# Mutating a minibinder against cyclic pyranopterin monophosphate synthase

The target is cyclic pyranopterin monophosphate synthase from Treponema phagedenis.

Target sequence: MNTLTHFDERGNARMVDISNKSVTKRKAVACGKITMNNNVFEKIKNKEIEKGDVLTVAQVAGIMAAKKTSDLIPMTHPINTEKLALSFELDETEHSVIAVCEAEIYAKTGIEIEVITGVSIALITIYDMVKALDRSMVISDIKLVHKSGGKSGEYNRT

Starting binder: HRRASDRATRELLARLEAARRRAEDNGQEALYSVVRAMIMAAKSPDLTADDLEQIADILEENYGGQPDKLDIDEFWRALDLFKDWIAAQRR

Co-folded model of the target and the binder:
């Protein structure tokens, strides 16, 4: 026996009680947007860009980026996402393409950075493919929208 | 798990790189982009077979019916090679 049991002499929990991180189902959703001139927006909407379907290429790029996040962001852990989806919405009023990335995992850590990374690279891919047509495009509003699971509970952006 | 140096993967990449070069030489930008996406996916150790199937399905759904957008025969040839390789990785 030693005095380094589960409690110190004052009854306080000690470092060996770090097992509170359990494998749970965790979800995260992120979004962001790229705003452009009307001409570029209409060409993307109507699939008229010669370099290919911009949204399809951006979707693939974002999926790959989300999976590579631990290679890029030093404090993230390698994870195997169970359900990863990336999609786009078109805002005709602002001439914006909105990227939405969501994922689920059973793990001891969240996936917030992975979905944010997926959105970010998808938007950068859109920029790259059409930059010759609009040099003043703005990538903005990259943010977490929702998370659930884990001990910190649910987050929903208002 | 997929390894970039195994024979099936080397054969896939050689054929996709040839298709990428033809697309580039012929100014076929849409085909170049799609073939390049397949090459990048095949080289990524972070993608599971399920991820690769998702990517193949995305490419098929968005390009498979668009003969006006790219060389559709080259597209299907590349995609079929990619899908066959994915199936082999699962075994």
């Amino acid at each position: 026996m030693n005095t380094l049991t589960h409690f110190d002499e004052r009854g306080n929990a000690r470092m060996v009680d770090i097992s509170n991180k359990s494998v749970t189902k965790r979800k995260a959703v992120a979004c962001g947007k790229i705003t452009m001139n009307n001409n570029v927006f209409e060409k993307i909407k109507n699939k008229e860009i010669e370099k290919g379907d911009v949204l399809t290429v951006a979707q693939v790029a974002g999926i790959m980026a989300a999976k590579k996040t631990s290679d890029l962001i030093p404090m993230t852990h390698p994870i195997n996402t169970e359900k990863l989806a990336l999609s786009f919405e078109l805002d005709e009023t602002e001439h914006s393409v909105i990227a939405v990335c969501e994922a689920e995992i059973y793990a001891k850590t969240g996936i917030e950075i992975e979905v944010i990374t997926g959105v970010s690279i998808a938007l950068i891919t859109i920029y790259d493919m059409v930059k010759a047509l609009d040099r003043s495009m703005v990538i903005s509003d990259i943010k977490l929208v929702h998370k659930s699971g884990g001990k910190s509970g649910e987050y929903n952006r208002t | 798990h997929r390894r970039a140096s195994d024979r099936a993967t080397r054969e896939l990449l050689a054929r996709l790189e040839a298709a990428r070069r033809r697309a580039e030489d012929n100014g076929q930008e849409a085909l170049y982009s799609v073939v390049r996406a397949m090459i990048m996916a095949a080289k990524s150790p972070d993608l599971t077979a399920d991820d690769l199937e998702q990517i193949a399905d995305i490419l098929e759904e968005n390009y498979g019916g668009q003969p006006d957008k790219l060389d559709i025969d080259e597209f299907w040839r590349a995609l079929d090679l990619f899908k066959d390789w994915i199936a082999a990785q699962r075994r």

Every structure and outcome below comes from prediction, not from measurement.

## Helices 2 and 3, opposite target Thr56 to Val60

In round 1, N62R is expected to weaken binding. Binder Asn62, in helix 3, rests against target Thr56. Arginine keeps that contact and adds a hydrogen bond to it, but neighboring binder Tyr63 stops packing against target Asp53 and Thr56. The new bond probably does not repay the lost aromatic packing. The starting binder remains the template, the best design so far on which each mutation is made.

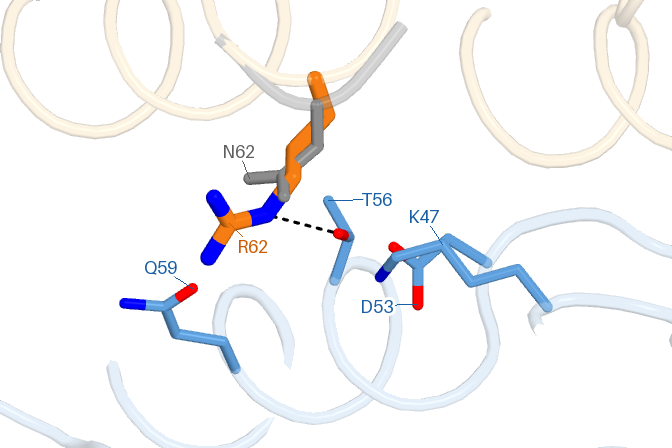
N62R with target Lys47, Asp53, Thr56 and Gln59, showing the old side chain in gray, the new one in orange and target residues in blue. Only one of the repeated predictions is pictured each time, with dashes for its possible hydrogen bonds; the description keeps to bonds found in a majority of the models.

With I58Q applied in round 2, predicted binding is sharply reduced. Binder Ile58, a turn earlier in helix 3, lies against target Gln59. The variant cannot be placed reliably on the target, so its contacts are unknown. A likely reading is that this spot needs a nonpolar side chain even though its partner has a polar tip. Ile58 stays.

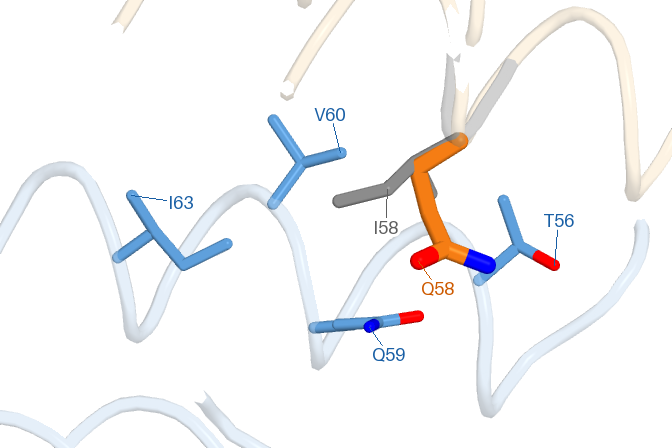
I58Q laid onto the earlier design's pose, with target Thr56, Gln59, Val60 and Ile63.

Judged against the template, round 3's A37L variant has a far firmer modelled hold. Binder Ala37, in helix 2, only grazes target Val60 and Met64, whereas leucine settles against target Val57 and Val60. The larger side chain seems to fill space over a hydrophobic stretch of target helix that a methyl group can hardly reach. A37L joins the template.

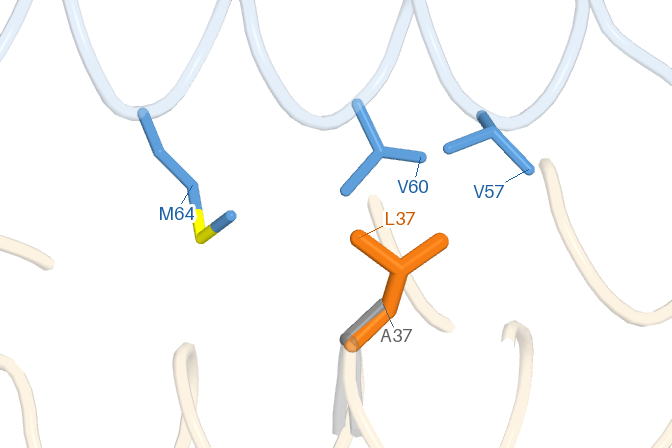
A37L with target Val57, Val60 and Met64.

## The loops near target Lys47 and Lys67

Round 4's Q66M is expected to leave binding about as it is. Binder Gln66, in the loop after helix 3, just brushes target Lys47. Methionine makes fuller contact with that lysine, but the extra packing apparently adds little, and the mutation is not kept.

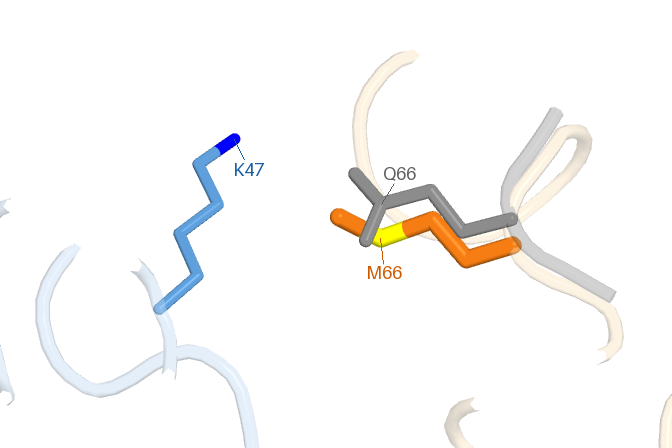
Q66M with target Lys47.

With Q66E in round 5, predicted binding is roughly maintained. Glutamate could in principle pair with target Lys47, yet it trades glutamine's light touch for no lasting contact at all. Amide, nonpolar and acidic side chains fare alike, suggesting that binder position 66 contributes little. The template keeps Gln66.

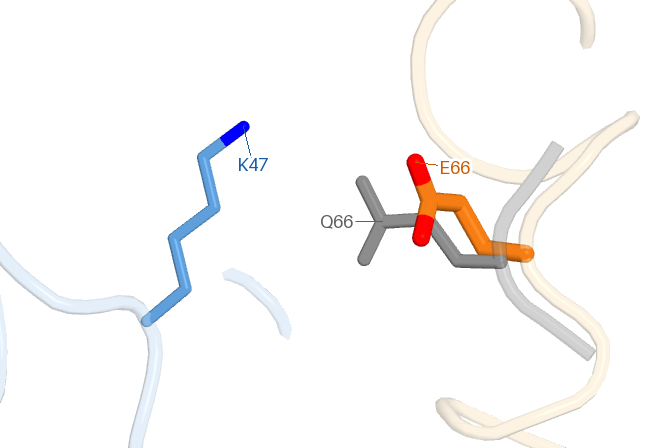
Q66E with target Lys47.

Compared with the template, round 6's L47G variant has a far looser predicted hold. Binder Leu47, in the loop between helices 2 and 3, nestles against target Met64 and Lys67, and glycine keeps neither contact. Binder Asp46 also comes away from target Lys67 and Lys68, and binder Ala30 loses its backbone hydrogen bond with target Glu50. Leucine probably both covers nonpolar surface and steadies a loop that glycine makes more flexible. Leu47 is retained.

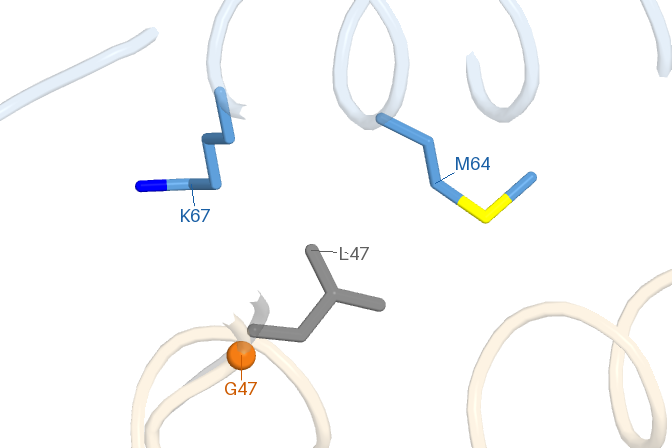
L47G with target Met64 and Lys67.

In round 7, D46N is expected to make little difference to binding. Binder Asp46 leans on target Lys67 and Lys68, with its negative charge close to that of target Asp71. Asparagine preserves the packing and removes the like-charge pairing, while binder Asn62 gains a hydrogen bond to target Thr56. Any relief may be offset by weaker attraction to the lysines. The template is unchanged.

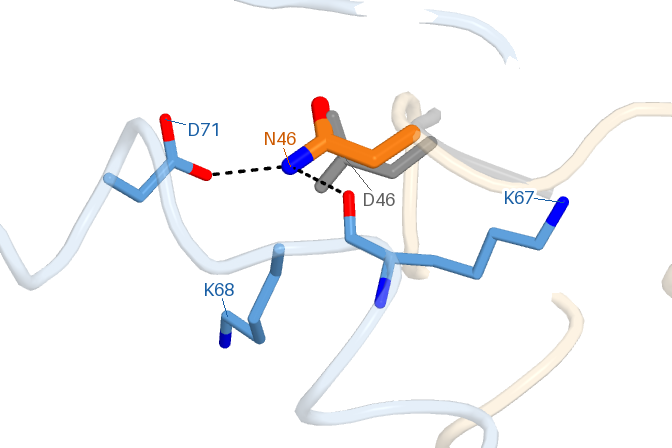
D46N with target Lys67, Lys68 and Asp71.

With K69A in round 8, modelled binding stays about level. Binder Lys69, in the loop after helix 3, donates a hydrogen bond to the backbone of target Lys47. Alanine has no stable contact, and the bond from binder Asn62 to target Thr56 appears again. Either the lysine's bond is worth little or the new one compensates. K69A is not carried forward.

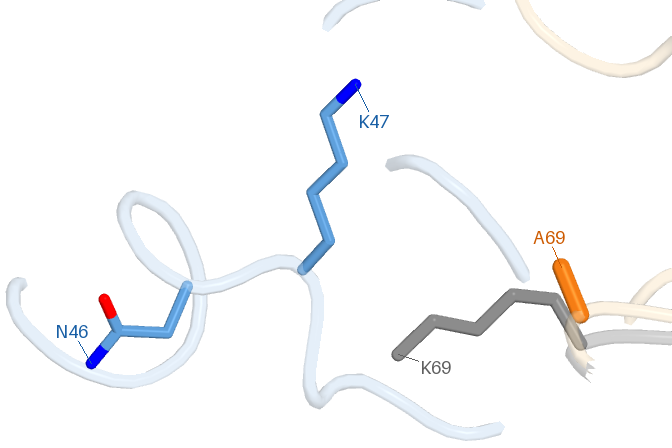
K69A with target Asn46 and Lys47.

Set beside the template, round 9's D46T variant is predicted to hold neither more firmly nor more loosely. Threonine exchanges aspartate's packing and its like-charge pairing for a hydrogen bond to the backbone of target Lys67. Binder Asn62 again bonds to target Thr56. As with asparagine, simply removing the charge seems insufficient, so Asp46 remains.

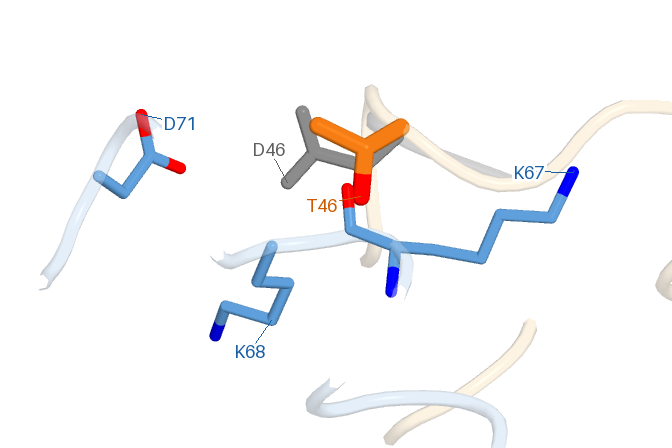
D46T with target Lys67, Lys68 and Asp71.

## The face of helix 2 and the binder's loops

Round 10's S33W is expected to weaken binding. Binder Ser33, in helix 2, hydrogen-bonds to the backbone of target Lys51, a residue that tryptophan merely skims. The backbone bond between binder Ala30 and target Glu50 also disappears. Binder Glu29 moves away from the like charge of Glu50, and binder Asn62 bonds to target Thr56, but these do not make up the difference. The bulky ring appears to cost hydrogen bonds without supplying packing in return, and it is dropped.

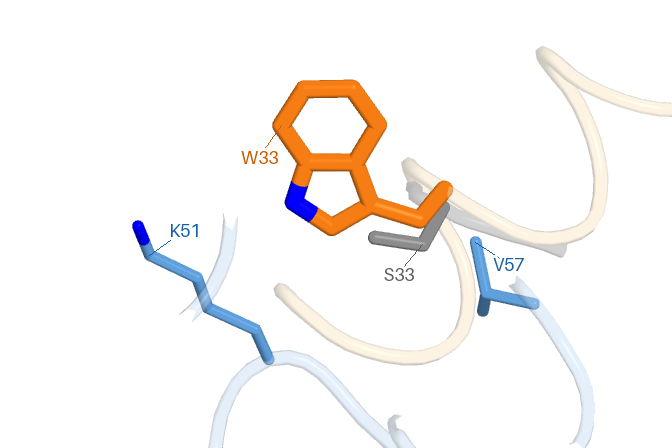
S33W with target Lys51 and Val57.

With S33I/D46R/D68L applied in round 11, predicted binding is enhanced. Binder Ile33 gives up serine's hydrogen bond but, unlike tryptophan, fits against target Lys51 and Val57. Binder Arg46 still lies along target Lys67 and Lys68, and forms a salt bridge with target Asp71 where like charges previously met. At binder loop position 68, neither aspartate nor leucine has a consistent partner. Hydrogen bonds from binder Ala30 to target Glu50 and from binder Lys69 to target Lys47 are lost.

The new packing and the salt bridge are both plausible contributors, but no variant separates them. All three mutations enter the template.

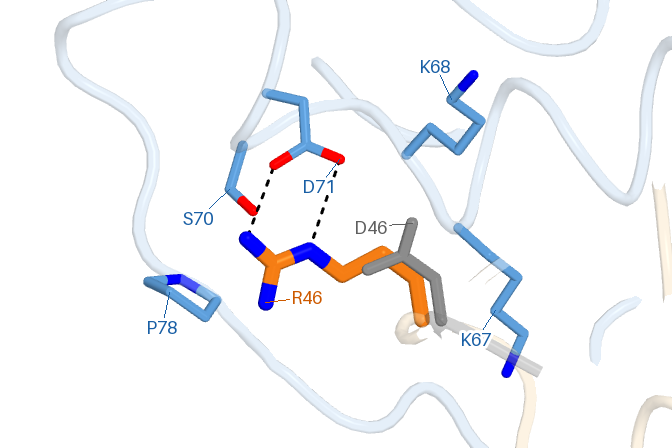
D46R with target Lys67, Lys68, Ser70, Asp71 and Pro78.

Against this template, round 12's L37R variant has a looser computed hold. Binder Leu37 touches target Val57 and Val60, while arginine keeps only Val57. The surrounding packing rearranges: binder Met40 leaves target Met64 as binder Ala41 and Ile55 meet it, and binder Leu59 replaces Ile58 on target Val60. A charged group probably suits this hydrophobic patch poorly, so Leu37 stays.

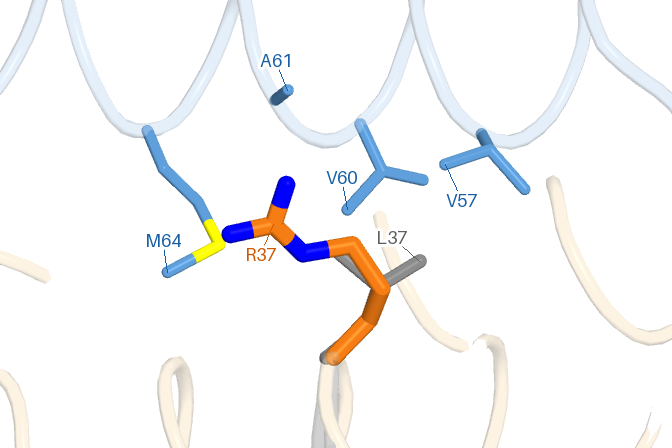
L37R with target Val57, Val60, Ala61 and Met64.

## Helix 4 and the loop leading into it

In round 13, W76A is expected to improve binding. Binder position 76, in helix 4, has no persistent contact with the target as either tryptophan or alanine. Elsewhere, binder Ile33 swaps target Lys51 for Met129, and binder Leu59 takes over from Ile58 on target Val60. Binder Asn62 leaves target Thr56 and bonds through its backbone to target Lys47. Removing a large ring may let the binder settle differently, though the contacts do not directly explain the gain. W76A joins the template.

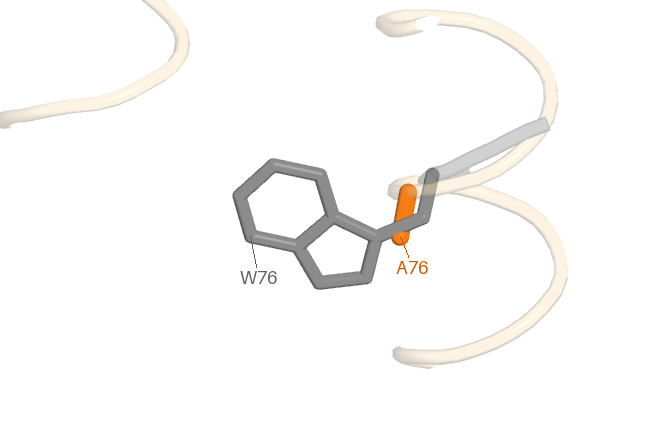
W76A, with no target residue close enough to be drawn.

With L68Q in round 14, modelled binding is reduced. In the current template, binder Leu68 now lies across target loop residues Glu50, Gly52 and Asp53, and glutamine does not maintain those contacts. Several of the previous round's changes also reverse: binder Ile33 returns from target Met129 to Lys51, binder Asn62 returns from target Lys47 to Thr56, and binder Ile58 regains target Val60. Leucine may therefore support the newer arrangement, despite having no partner when first introduced. It is kept.

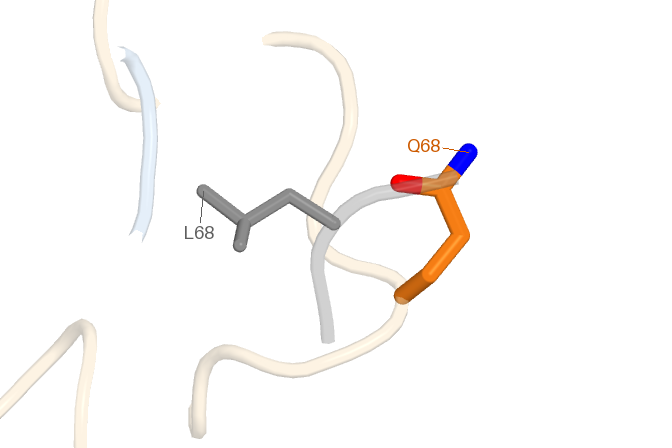
L68Q with the old binder laid onto the new pose and no target residue near enough to be drawn.

## Helix 2 beside target Met64

Judged against the template, round 15's A41E variant has a far looser predicted hold. Binder Ala41 makes only glancing contact with target Met64. Glutamate forms a salt bridge with target Lys68, but the binder's pose shifts: binder Leu37 loses target Val57 and picks up Met64, which binder Met40 no longer contacts. A larger, charged side chain here seems to disturb hydrophobic packing worth more than the salt bridge. Ala41 stays.

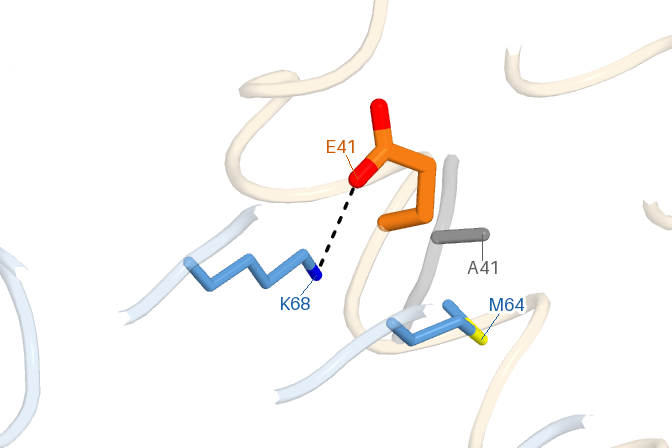
A41E with target Met64 and Lys68, the old binder laid onto the new pose.

## The whole interface

The best design is the round 13 template, S33I/A37L/D46R/D68L/W76A. It is predicted to bind far better than the starting binder, and its interface is modelled with confidence.

Final binder: HRRASDRATRELLARLEAARRRAEDNGQEALYIVVRLMIMAAKSPRLTADDLEQIADILEENYGGQPLKLDIDEFARALDLFKDWIAAQRR

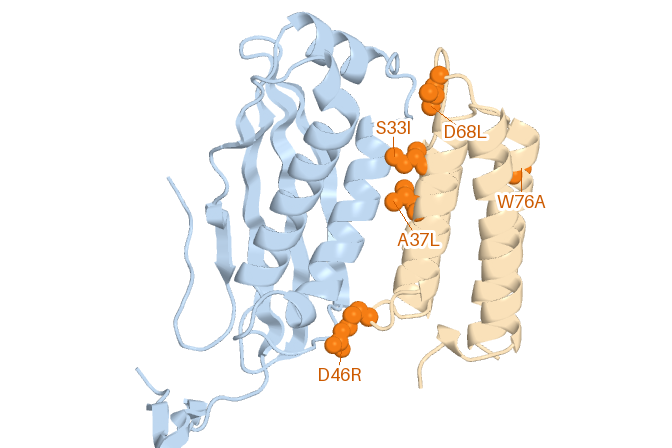
The final complex, with the target in pale blue, the binder in pale orange and side chains that differ from the start as orange spheres.

Above all, the predictions favor nonpolar side chains along the target helix running through Val57, Gln59, Val60, Met64 and Lys67. Binder Leu37, Leu47 and Ile58 have the strongest evidence. Binder Met40, Ile55 and Leu59 extend that surface, and binder Asp51 forms a salt bridge with target Lys67, although none of these is tested by mutation.

Around this center, they favor leucine at binder position 68 against the target's Glu50 to Asp53 loop, and alanine over tryptophan at binder position 76. Isoleucine at binder position 33 and arginine at 46, facing target Asp71, are supported only as part of a combination. Binder positions 66 and 69 tolerate the substitutions tried.

The predictions disfavor a charged side chain at binder position 37 or 41, glycine at 47, glutamine at 58 or 68, tryptophan at 33 and arginine at 62. On this target, they favor preserving close packing over adding a hydrogen bond or salt bridge that displaces it.